# A nanobody against a Myb-like domain, mutation by mutation

The surface this nanobody covers is mostly helical, mixing acidic and basic side chains with small hydrophobic patches. It belongs to a Myb-like domain-containing protein from a grass of the PACMAD clade.

Target sequence: MWNVDEDVRLMSAWIEHSTDSTCGADKGGGQYWGEVVETYNKTTPPLRRRSAKQCKDRWHKINKLTDLFECAYVKARRVFTSGYSNEQWIAAAHKFYLNDNKDNKDVVGPFMLTEVWKICRDVPKWKTYN

Starting nanobody: QVQLVESGGGLVQAGGSLRLSCAASGFTVSKHLMHWYRQAPGKEREWVAAIFSRVNLTHYADSVKGRFTISRDNAKNTVYLQMNSLKPEDTAVYYCNVGLLGRSGEREDYWGQGTQVTVSA

Predicted starting complex, target first:
């Protein structure tokens, strides 16, 4: 089971290595994910360390769910254009996310990755990827 | 050449504070993930804190959360570890660490010499 701190560390590691230039080395997907996993595991107690496959699979789930929440947040911003604070827009986005994805087999329950989404949405790489 | 030099260790009573410094040369600290580790006698080196470069976030081992703060001064090319509310269990040699890509594309870890922190009861 992944917790919030682990998810934040995984995404921080992914972002940290996103534009890594290497001199002469092949930076295929496997090597890139090796570096992400190493960074995550270096900052993680031994019993909570993960394989490359576990990190990659969790990243894809985080990316999918945070993208759905971003859509809900953009909708909240369009629907409630005045008088709202950012916290009120986020609260509205939680409601839209749950309602708009109730028939989505890949979405189980309320959005639980708010802290990760906050980090990702301010990073150009994540916006470009999605 | 890449070099990391830790300083600021010493003897302090429990409840006290110390600030460790890691002066870096041969690379720019603001562009790299930087770590502090520590090693108590007879124990494995353990991770303490990290400061990320791309998201400017900090992370801490559970044993030091709320007591230690990692930061950096880009003008001095230096990373700090502010240690408050020190406990005897914090007694260790503290090391600064960075992983840099070598010419072959493999990431190499660089370590400083370490600085001793001793916390008396």

The binder's CDR2 loop lies along the target helix carrying V8, R9, S12, I15 and E16, while CDR3 reaches the target's E35, E38 and K42. Numbering runs sequentially along each chain, without an antibody scheme. All structures and binding effects here are computed, and only experiments could confirm them. Mutations are always in the binder, and each trial is compared with the baseline, the best design so far.

Trial 1. F52L with R107E is predicted to destabilize the complex severely, and no reliable pose emerges. In the baseline, F52 rests against the target's S12, E16 and T39, while R107 forms a salt bridge with target E35. A smaller side chain and a reversed charge could each be responsible.

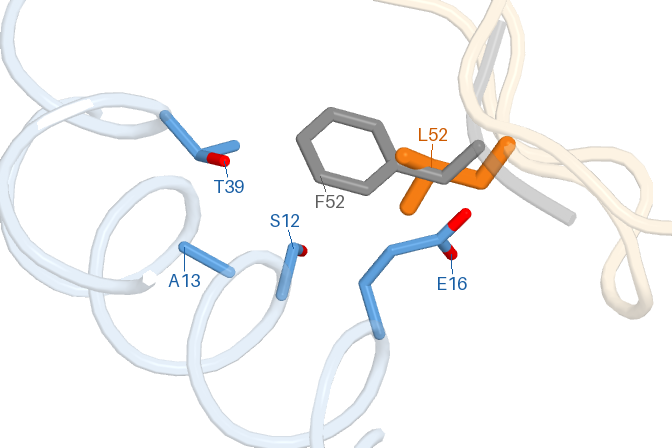
F52L laid onto the earlier pose near S12, E16 and T39, with the old side chain gray, the new one orange and target residues blue. Each close-up shows one of several predicted models, with close polar atoms joined by dashes; the text goes by what most predictions agree on, which may be fewer bonds.

Trial 2. L33A and L101K together are predicted to stabilize the complex. Alanine keeps the backbone hydrogen bond to target E16 but gives up leucine's packing there. Lysine turns a glancing contact with target E35 into a salt bridge. The binder's H35 and Y37 also settle against target K42, and its H59 hydrogen-bonds to target S12. Either mutation could drive the gain, and both enter the baseline.

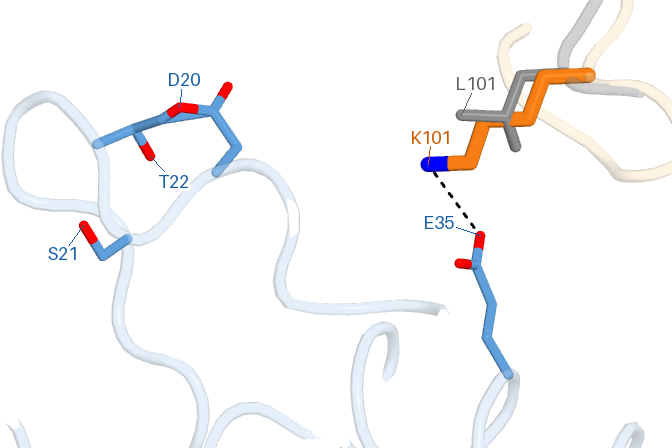
L101K with target D20, T22 and E35.

Trial 3. Combining R54S and N97G is predicted to weaken the complex greatly. Serine hydrogen-bonds to target E16 but loses arginine's packing on E16 and T19. Glycine removes CDR3's N97 hydrogen bond to target K42, which binder Y37 also leaves. Thinner contact on both helices may explain the cost.

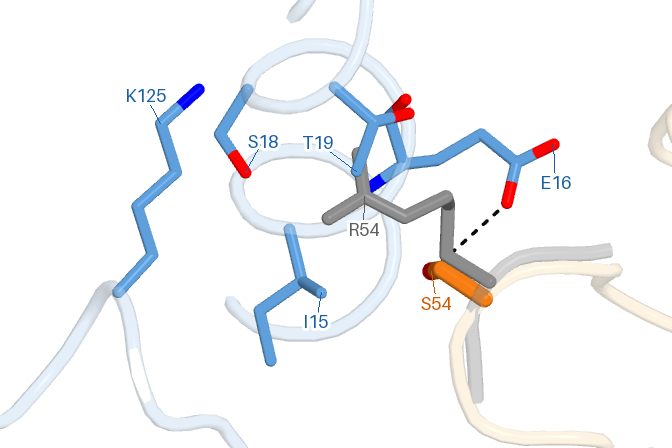
R54S with target I15, E16 and T19.

Trial 4. A50Q plus S53H is predicted to destabilize the complex. Glutamine only grazes the target's T39 and T43, while histidine keeps serine's hydrogen bonds to E16 and adds packing. These contacts do not explain the loss.

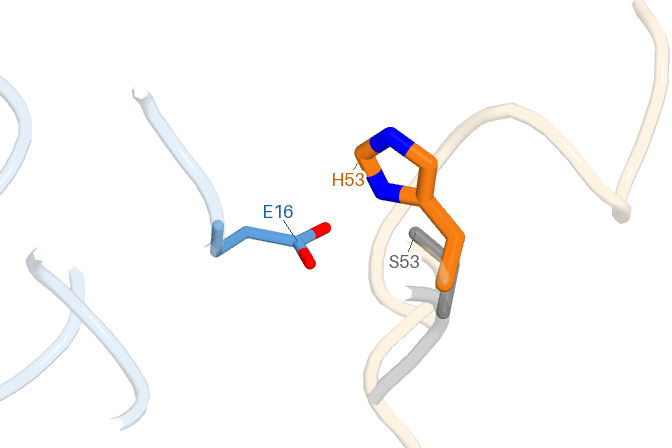
S53H beside target E16.

Trial 5. With F52W and S53R, predicted stability falls sharply. Tryptophan adds contact with target A13, and arginine gains a salt bridge to E16. However, binder residues H35, R54 and V55 lose their packing on target K42, T19 and I15, respectively. The bulkier pair may push its neighbors away.

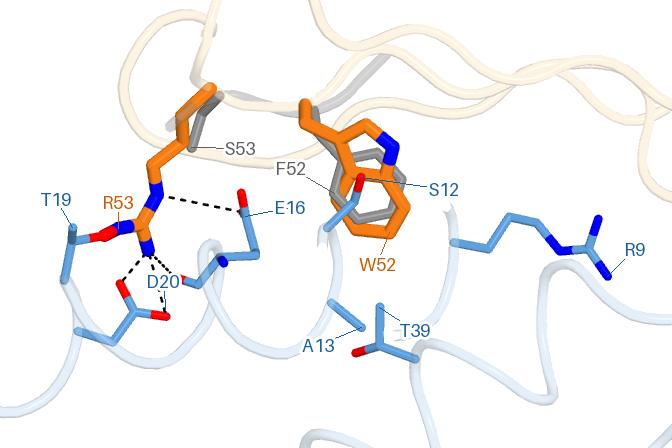
F52W and S53R with target S12, A13, E16 and T39.

Trial 6. R54K with R107P leaves predicted stability about the same. Lysine still lies against the target's I15 and E16, and hydrogen-bonds to the backbone of S18 instead of I15. Proline trades the E35 salt bridge for packing on target E38, so that bridge appears replaceable.

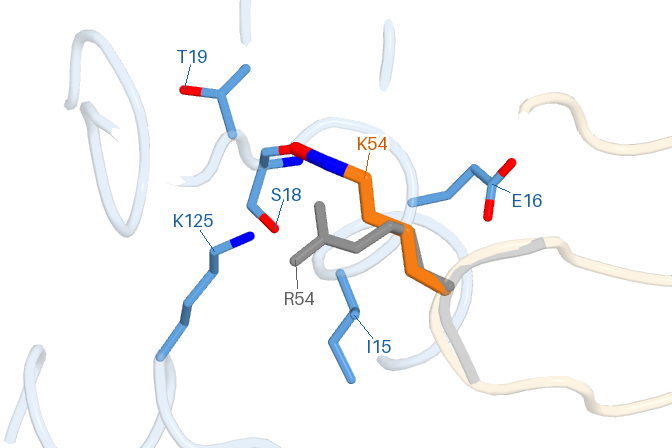
R54K with target I15, E16 and S18.

Trial 7. S53M and N97R are predicted to destabilize the complex heavily, leaving no dependable pose. Methionine lacks the hydroxyl serine offers target E16, and arginine puts positive charge where asparagine bonded to target K42. Both are plausible liabilities.

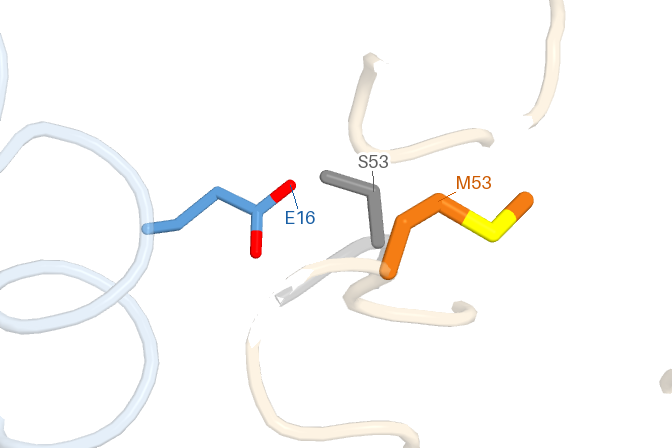
S53M beside target E16.

Trial 8. A33K with H59Y brings a large predicted loss of stability. The pose is too uncertain to read new contacts. In the baseline, A33 meets target E16 through its backbone and H59 touches V8, R9 and S12, so larger residues might crowd either spot.

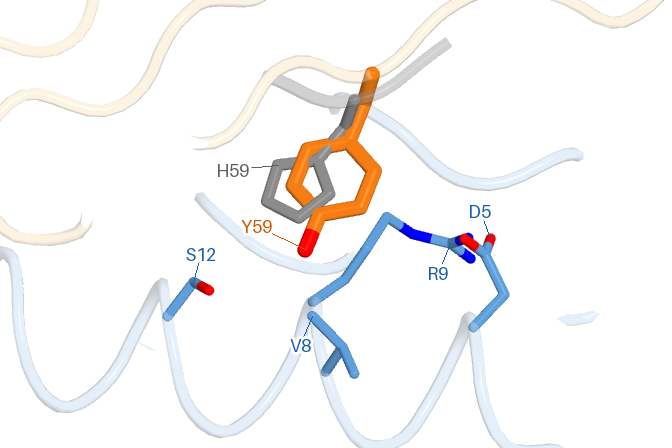
H59Y with target D5, V8, R9 and S12.

Trial 9. H35L and K101D make little predicted difference. Leucine takes over histidine's packing on target K42. Aspartate places a negative charge near target E35, and the salt bridges from binder positions 101 and 107 both disappear. This tolerance suggests that the lysine's charge was not the main benefit in trial 2.

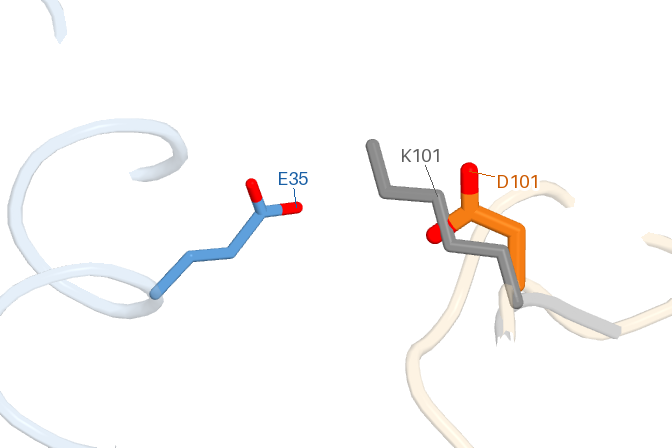
K101D beside target E35.

Trial 10. F52Y together with H59Y is predicted to destabilize the complex. Both tyrosines preserve their predecessors' contacts along the target's V8 to E16 stretch, leaving the decline unexplained. H59Y does allow a pose here, which casts suspicion on A33K in trial 8.

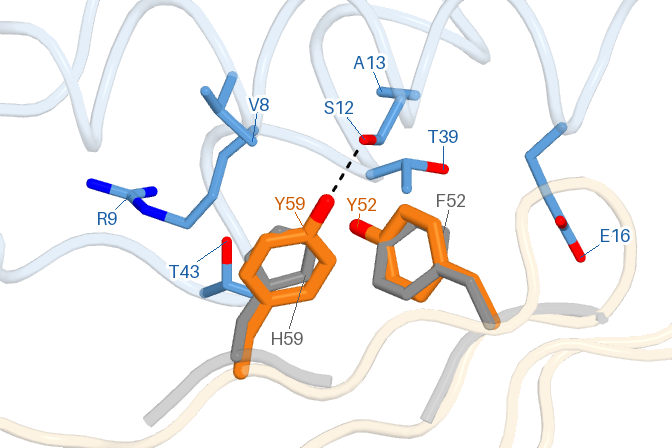
F52Y and H59Y with target V8, R9, S12, E16 and T39.

Trial 11. The pair H32N and L57V is predicted to be roughly neutral. CDR1's position 32 only brushes target E16 with either side chain, and valine maintains leucine's hydrophobic contact with target I119.

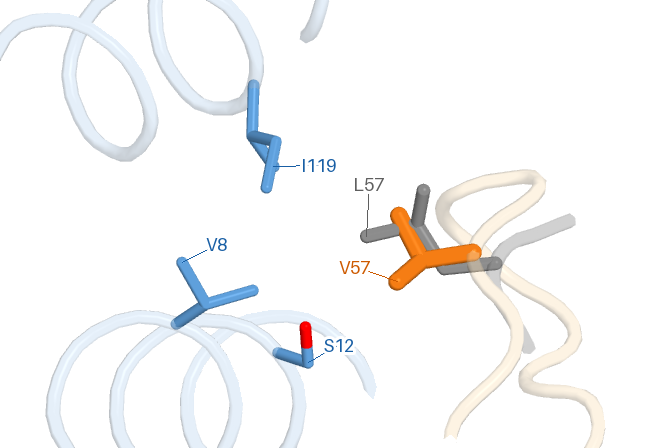
L57V with target V8, S12 and I119.

Trial 12. S53K plus H59Q is predicted to destabilize the complex markedly. Lysine reaches the backbone of target E16 but forms no salt bridge, and neighboring R54 slips off E16 and T19. Glutamine keeps contact with target R9 while losing V8 and S12. CDR2 seems to fit less closely at both positions.

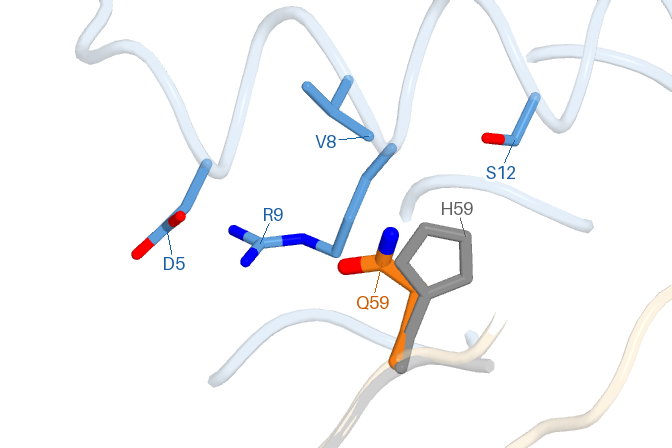
H59Q with target D5, V8, R9 and S12.

Trial 13. V55T and L57Y are predicted to stabilize the complex. Threonine leaves target I15, packs against S12 and I119, and hydrogen-bonds to S12. Tyrosine retains I119, spreads across D5, V8 and R9, and hydrogen-bonds to D5. Each pairs a nonpolar surface with a hydroxyl, which probably suits this mixed patch. Binder F52 shifts toward target R9 and T43, and S53 swaps its E16 hydrogen bonds for packing. Both mutations join the baseline.

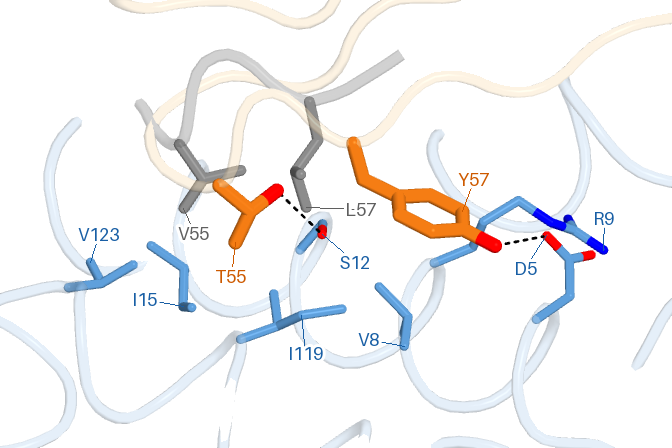
L57Y and V55T with target D5, V8, R9, S12 and I119.

Trial 14. F52L with H59N causes a steep drop in predicted stability. Leucine loses the ring's contacts with target R9 and T43, sitting by S12, E16 and T39 instead. Asparagine keeps T43 but lets go of D5 and R9. Binder Y57 also loses packing on target D5 and I119, suggesting that the new arrangement depends on these neighbors.

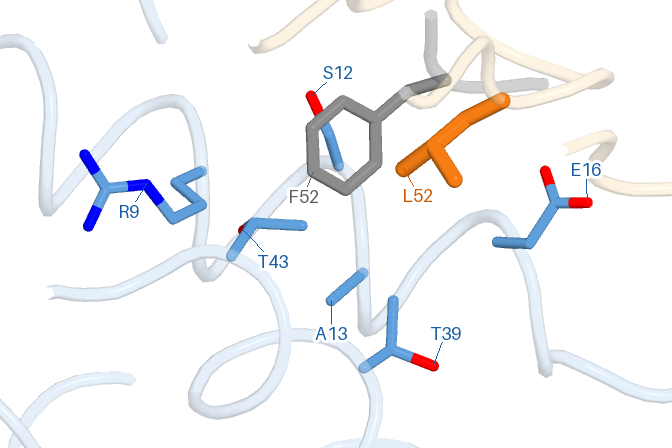
F52L with target R9, S12, E16, T39 and T43.

Trial 15. A33V and F52E are predicted to destabilize the complex greatly, with no trustworthy pose. Glutamate replaces the ring that covered the target's R9, S12 and T43, and may bury a charge near acidic E16. Valine adds branching close to that same residue.

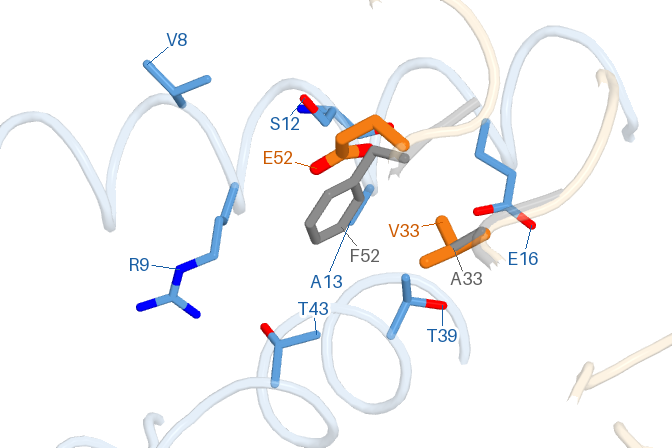
F52E and A33V laid onto the earlier pose near target R9, S12, E16 and T43.

Trial 16. For F52N with D109S, the predicted destabilization is large, and the binder's placement is uncertain. Asparagine offers far less packing surface than phenylalanine, and serine cannot reproduce CDR3's D109 salt bridge with target K42. Their effects cannot be separated.

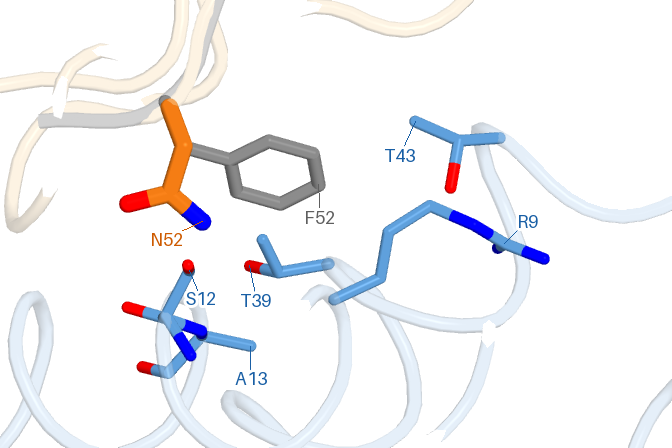
F52N laid onto the earlier pose near target R9, S12 and T43.

Trial 17. S53T plus Y57G is predicted to destabilize the complex. Threonine restores hydrogen bonds to target E16, but glycine abandons tyrosine's contacts with D5, V8, R9 and I119. Binder H59 loses its bond to D5 too. Uncovering this patch likely outweighs the gain at E16.

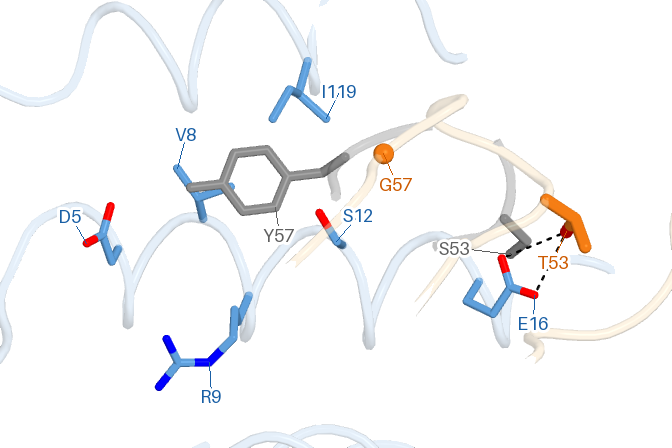
Y57G and S53T with target D5, V8, R9, E16 and I119.

Trial 18. G99N and G105K leave the predicted stability essentially unchanged. Asparagine just skims the target's E38 and K42, and lysine finds no lasting partner where glycine grazed E35. Both CDR3 positions appear peripheral.

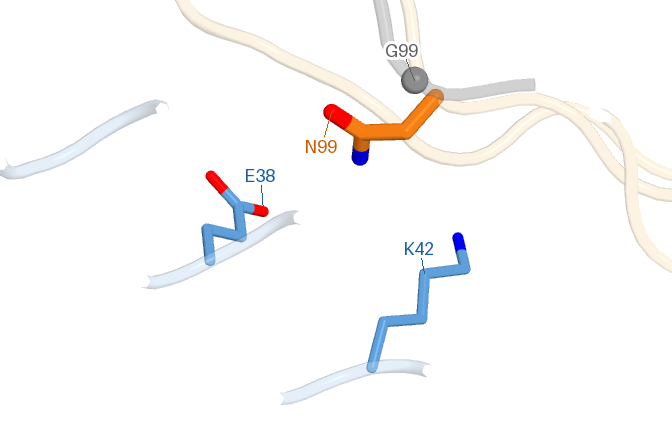
G99N with target E38 and K42.

The best design is the one from trial 13, carrying L33A, V55T, L57Y and L101K. It has a confidently modelled interface and is predicted to form a much more stable complex than the starting nanobody.

Final nanobody: QVQLVESGGGLVQAGGSLRLSCAASGFTVSKHAMHWYRQAPGKEREWVAAIFSRTNYTHYADSVKGRFTISRDNAKNTVYLQMNSLKPEDTAVYYCNVGLKGRSGEREDYWGQGTQVTVSA

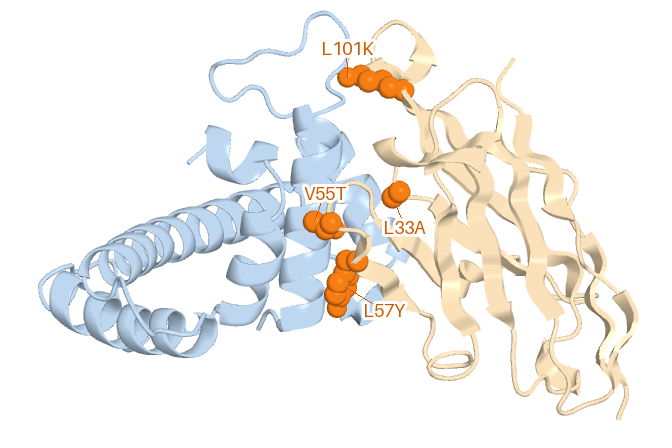
The final complex, with the target pale blue, the binder pale orange and side chains that differ from the start as orange spheres.

For this target, the predictions favor a close-fitting CDR2: phenylalanine at 52 against the target's R9, S12 and T43, threonine at 55 bonding to S12, tyrosine at 57 spanning D5, V8, R9 and I119, and histidine at 59 beside D5 and R9. Near target E16, they favor small residues at binder positions 33 and 53, with arginine or lysine at 54 against I15. Around target K42, they favor keeping the binder's N97 hydrogen bond and D109 salt bridge, whereas salt bridges to E35 look optional.

Mutations always came in pairs, so these preferences remain inferences. The predictions argue against replacing F52 or H59, adding bulk at 33 or 53, stripping the side chain from 57, and placing positive charge at 97, next to the target's K42.